# A nanobody against a Pseudomonas short-chain dehydrogenase

Target sequence: MPDLIPLSSNPSSTPVLLVDTSRSYIDLQECAEQRLNAVRGLLYSLAVMNVTLADASDLRNISEVAHLLTEDACDLARAAHQAAMRELQQAPAKPPTP

Starting nanobody: EVQLVESGGGLVQPGGSLTLSCAASGFTFRLIVMAWYRQAPGKKRELVAGISSAGLTKYDDSVKGRFTISRDNAKNSVYLQMNSLRAEDTAVYYCARLVYVSSSSFDIVWGQGTLVTVSS

The site on the dehydrogenase comprised two helical stretches, Y25 to E33 and H81 to Q90, and a proline-rich tail, A91 to P98. The starting nanobody met the helices with its three binding loops (CDR1, CDR2 and CDR3), while the tail lay mostly along its framework. Positions are numbered sequentially along each chain, with no antibody scheme. All structures and outcomes were computed predictions, and none was measured.

## CDR3 and CDR2 along the H81 to Q90 helix

The mutant carrying S to H at position 104 matched the starting design in predicted binding. Both side chains rested against target Q90, so the larger ring brought this CDR3 position no new partner. Serine stayed.

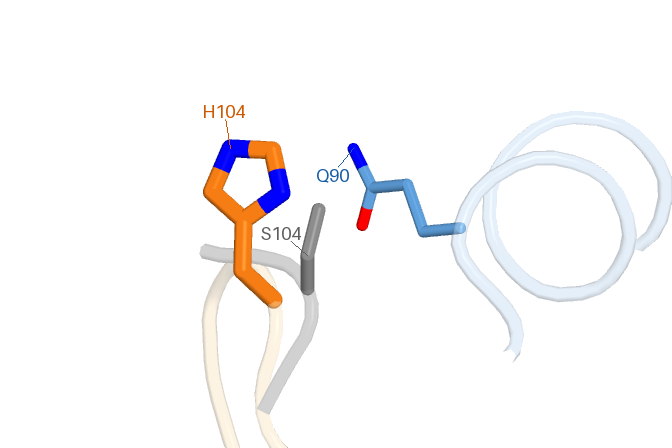
S to H at position 104 beside target Q90, with the old side chain gray, the new one orange and target residues blue. Here and below, any dashes link polar atoms that lie close in one sampled model; a bond that most other predictions lack is treated as absent in the text.

L to Q at position 56 improved predicted binding. The leucine in CDR2 had lain against target H81 and M85. Glutamine kept both contacts and added hydrogen bonds to the side chain and backbone of H81, which a hydrocarbon side chain cannot make and which probably explain the gain. Elsewhere, binder S52 gained contact with target A84, and binder F106 lost its packing against target E87. This mutant became the best design so far.

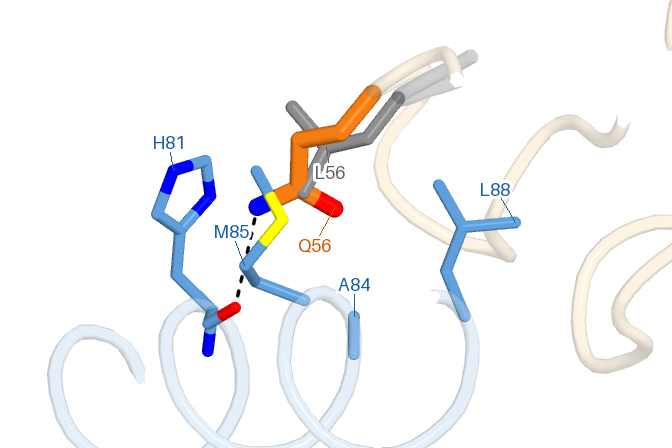
L to Q at position 56, with target H81, A84, M85 and L88.

With S to M at position 104, the nanobody was a far weaker predicted binder than the best design so far. Serine had only grazed target Q90, yet the mutant could not be placed reliably on the target. The contacts did not explain so large a loss.

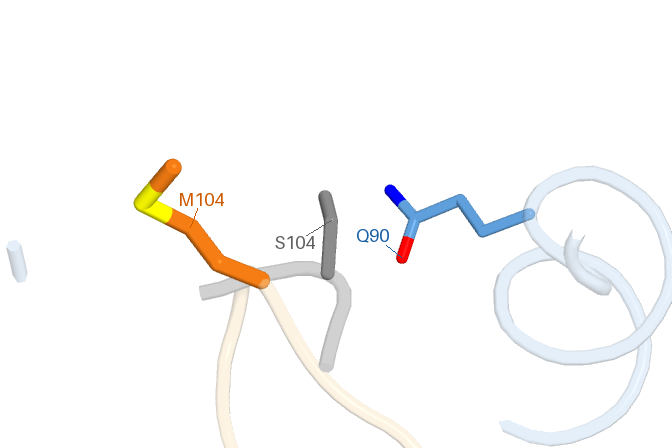
S to M at position 104, with target Q90.

The mutant carrying S to Y at position 52 fell far short of the best design so far, yielding no trustworthy predicted complex. The small CDR2 serine had fitted against target A84 and L88, where there was probably no room for an aromatic ring.

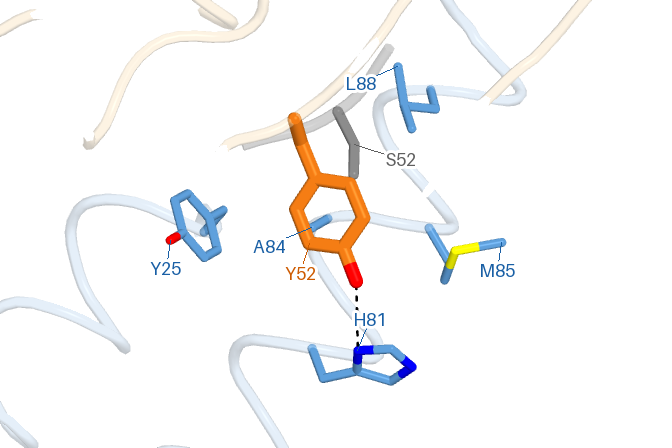
S to Y at position 52, with target Y25, H81, A84, M85 and L88.

L to Q at position 98 greatly weakened predicted binding and left the binder's placement uncertain. This CDR3 leucine had only brushed target A91, too little to explain the result. A polar amide may have disturbed nonpolar packing that supported the loop.

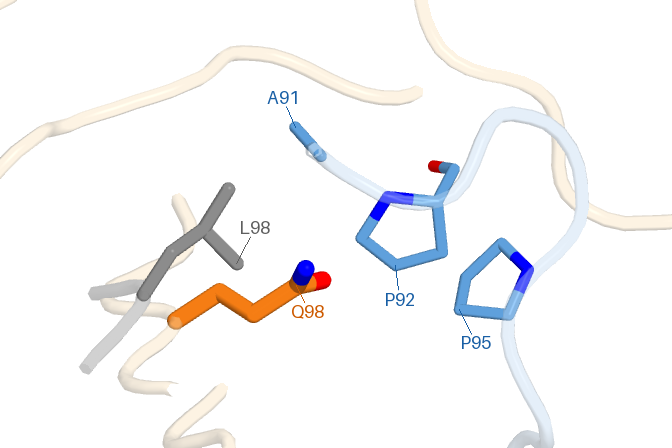
L to Q at position 98, laid onto the earlier design's pose, with target A91, P92 and P95.

With Q to I at position 56, the nanobody was a far weaker candidate, with no dependable modelled pose. Isoleucine could not supply glutamine's hydrogen bonds to target H81. Since leucine had also lacked them and still docked, isoleucine's branching close to the backbone may have added a problem of shape.

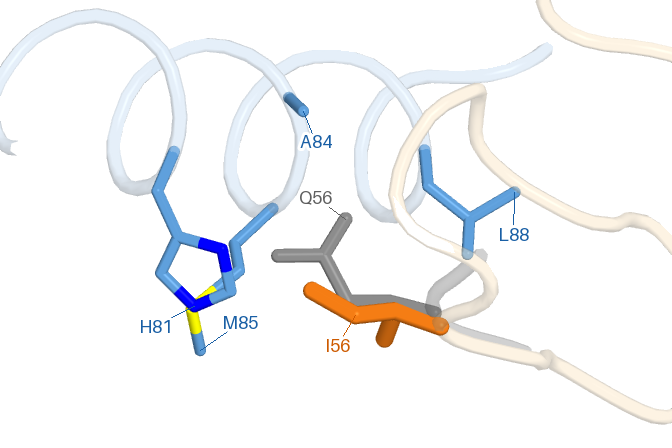
Q to I at position 56, with target H81, A84, M85 and L88.

The mutant carrying S to N at position 104 was predicted to bind about as well as the best design so far. Asparagine, like serine, only skimmed target Q90, and it was not carried forward. The pattern suggested that this position accepted polar side chains more readily than the long, nonpolar methionine.

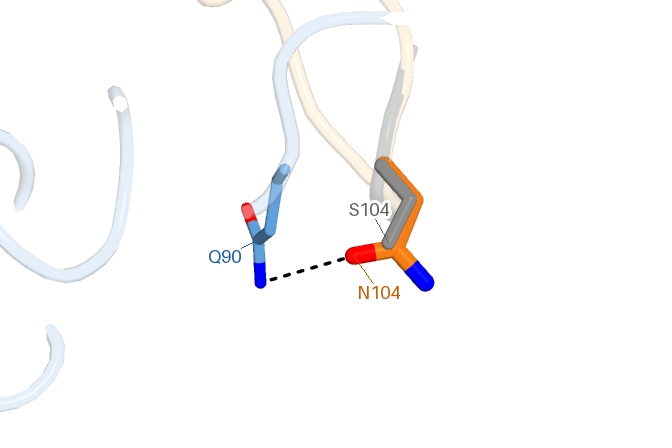
S to N at position 104, with target Q90.

I to V at position 51 had no clear effect on predicted binding. Both CDR2 residues made only glancing contact with target L88, so removing one carbon changed little at the interface. Isoleucine was retained.

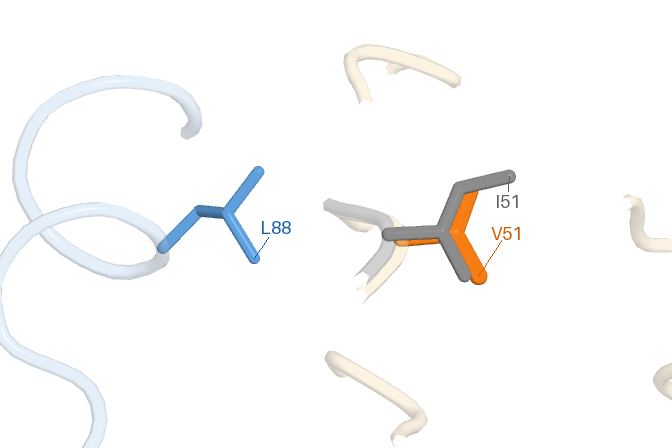
I to V at position 51, with target L88.

## CDR1 and CDR2 facing the Y25 to E33 helix

With R to K at position 30, the nanobody was a weaker predicted binder. The CDR1 arginine had formed a salt bridge with target E33, whereas lysine held no consistent contact. A new hydrogen bond from binder Q56 to the backbone of target M85 did not compensate. Positive charge alone seemed insufficient, perhaps because the bridge needed arginine's reach and broad guanidinium group.

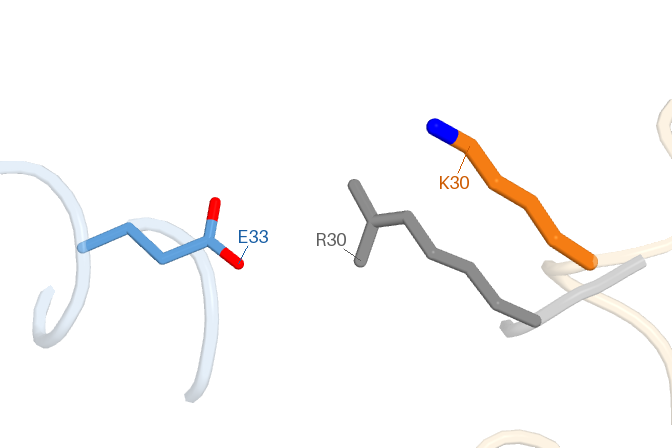
R to K at position 30, with target E33.

The mutant carrying S to G at position 53 outperformed the best design so far in predicted binding. Serine had packed against target Y25, and glycine hardly reached it. However, binder L31 now met target Y25 and I26, and binder A54 also met Y25. Removing the side chain may have let CDR2 and neighbouring CDR1 settle onto this hydrophobic patch. G53 was carried forward with Q56.

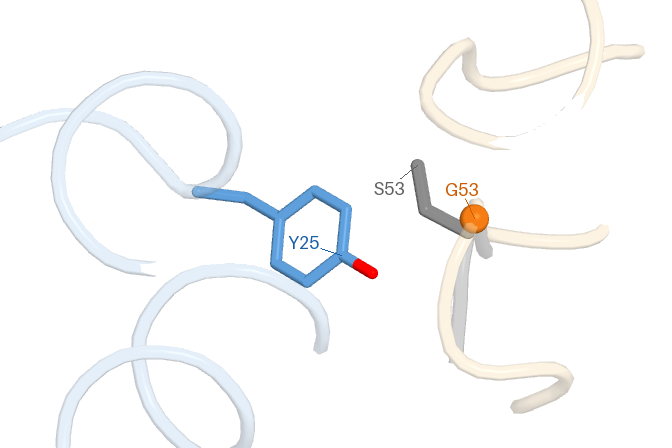
S to G at position 53, with target Y25.

## The loops around target E87 to P92

F to I at position 106 weakened predicted binding. In the best design so far, this CDR3 ring lay against target E87, Q90, A91 and P92, where the helix gave way to the tail. Isoleucine only grazed the last three, although binder Y100 gained contact with target Q90. The smaller, branched side chain apparently could not cover the same surface.

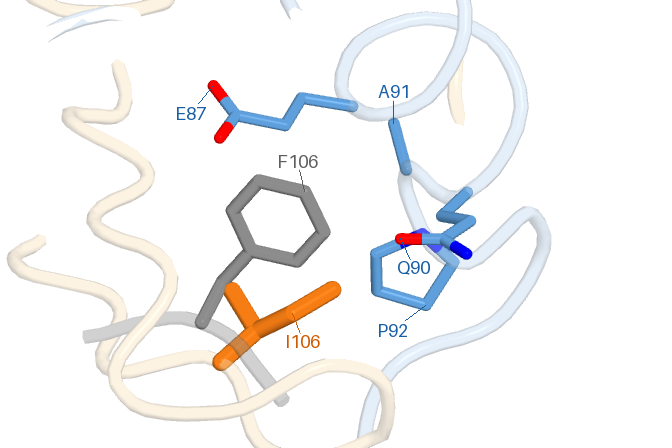
F to I at position 106, with target E87, Q90, A91 and P92.

With G to H at position 50, the nanobody was a far weaker predicted binder and had no reliable docking position. Glycine had lightly touched target L88. The slight contact need not have meant spare room, and a ring at this edge of CDR2 probably caused crowding.

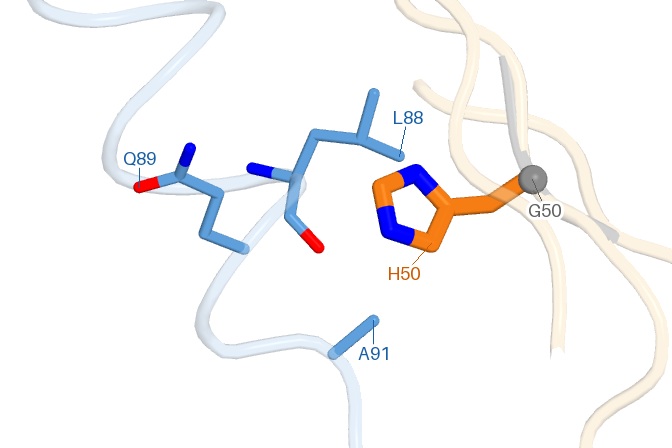
G to H at position 50, laid onto the earlier design's pose, with target L88, Q89 and A91.

## CDR1 and CDR2 across both helices

The mutant carrying R to Y at position 30 fell far below the best design so far, with no convincing predicted complex. Uncharged tyrosine could not replace the salt bridge to target E33. Together with the lysine result, this suggested that both arginine's charge and its shape mattered.

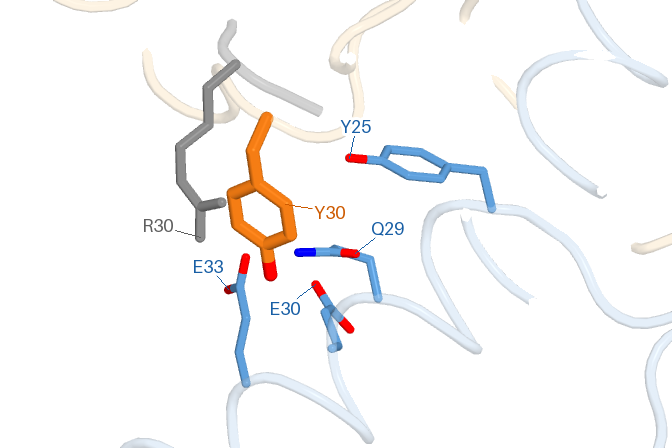
R to Y at position 30, laid onto the earlier design's pose, with target Y25, Q29, E30 and E33.

S to Y at position 52, now next to binder G53, again greatly weakened predicted binding. Serine's fit against target A84 and L88 gave way to an uncertain pose. The neighbouring glycine had apparently not made enough room for the ring.

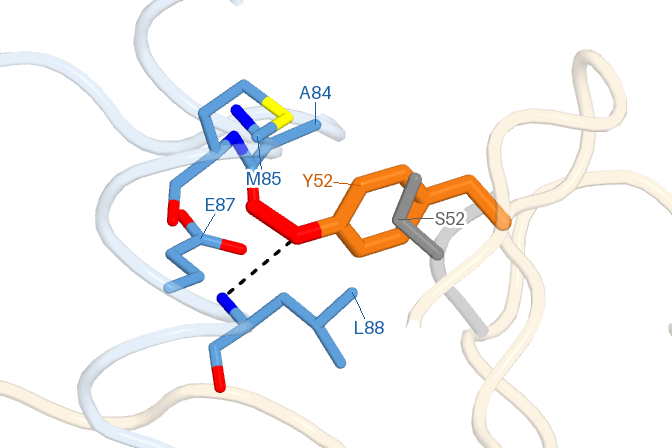
S to Y at position 52, with target A84, M85, E87 and L88.

With G to I at position 53, the nanobody was a weaker predicted binder. Isoleucine packed against target Y25, and binder I108 gained contact with target P95. But binder R30 lost its bridge to target E33, binder L31 its packing on target Y25, and binder Q56 its hydrogen bond to the target H81 side chain. The added bulk probably held the loops away from their partners.

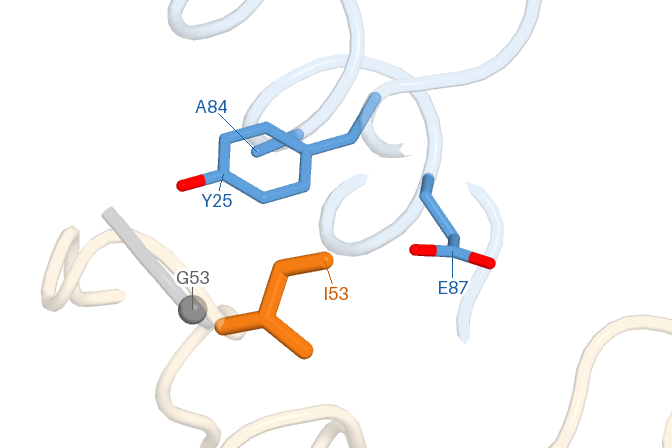
G to I at position 53, with target Y25, A84 and E87.

The mutant carrying V to I at position 33 surpassed the best design so far in predicted binding. The CDR1 valine had scarcely reached target L88, while isoleucine packed against both E87 and L88. Its extra carbon probably filled a small gap beside the leucine and the nonpolar stem of the glutamate. I33 was carried forward with G53 and Q56.

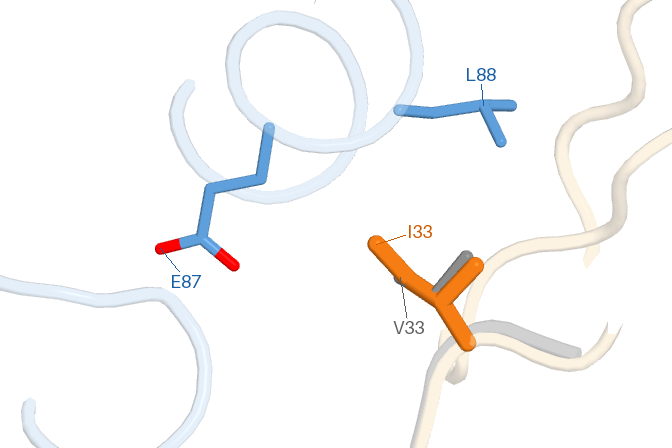
V to I at position 33, with target E87 and L88.

G to K at position 53 greatly weakened predicted binding. Where glycine had brushed target Y25, lysine formed a salt bridge with target E87. Meanwhile, binder R30 lost its bridge to target E33, and binder L31 and Q56 lost their packing on target Y25 and A84, respectively. The new charge pair seemed to cost more in overall fit than it supplied.

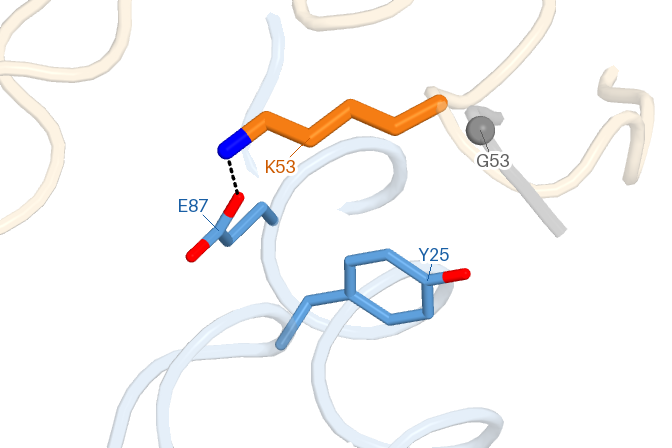
G to K at position 53, with target Y25 and E87.

With G to W at position 53, the nanobody was a far weaker predicted binder. Despite its size, tryptophan only grazed target Y25, as glycine had. Binder S52 lost its packing on target L88, and binder A54 on target Y25, again suggesting that bulk here displaced useful neighbours.

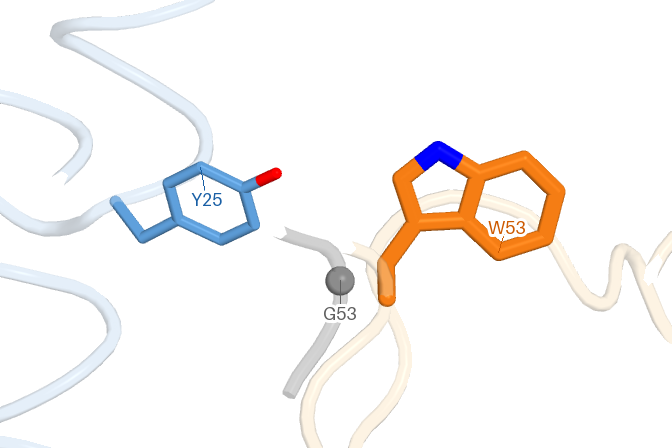
G to W at position 53, with target Y25.

## The whole interface

The best design overall combined V to I at position 33, S to G at position 53 and L to Q at position 56. It was predicted to bind far better than the start, and its interface was modelled with confidence.

Final nanobody: EVQLVESGGGLVQPGGSLTLSCAASGFTFRLIIMAWYRQAPGKKRELVAGISGAGQTKYDDSVKGRFTISRDNAKNSVYLQMNSLRAEDTAVYYCARLVYVSSSSFDIVWGQGTLVTVSS

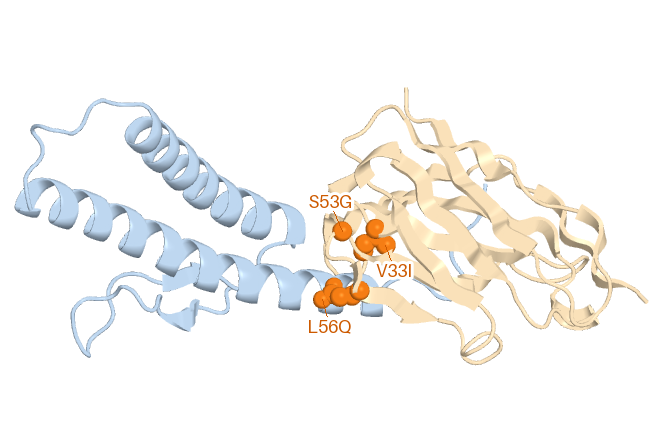
The whole final complex, with the target pale blue, the binder pale orange and the side chains that differ from the start as orange spheres.

At the target's Y25 to E33 helix, the predictions favored arginine at binder position 30 to pair with E33. They also favored glycine at 53, which appeared to let binder L31 and A54 reach the patch around target Y25. Along the other helix, they favored hydrogen-bonding glutamine at 56 against target H81, isoleucine at 33 against target E87 and L88, and phenylalanine's broad ring at 106 over target Q90 to P92. Binder K58 and Y100 also met this helix, while framework residues Y37, R45, E46, L47 and W110 held the tail through packing, backbone hydrogen bonds and a salt bridge to target K94. None of these seven was varied, so their preferences remained untested.

The predictions argued against bulk at binder positions 50, 52 and 53, and against isoleucine at 56, glutamine at 98 and methionine at 104. Valine at 51 and histidine or asparagine at 104 were tolerated. Overall, they favored side chains that improved the fit of the surrounding loops, and disfavored new contacts gained at the expense of several existing ones.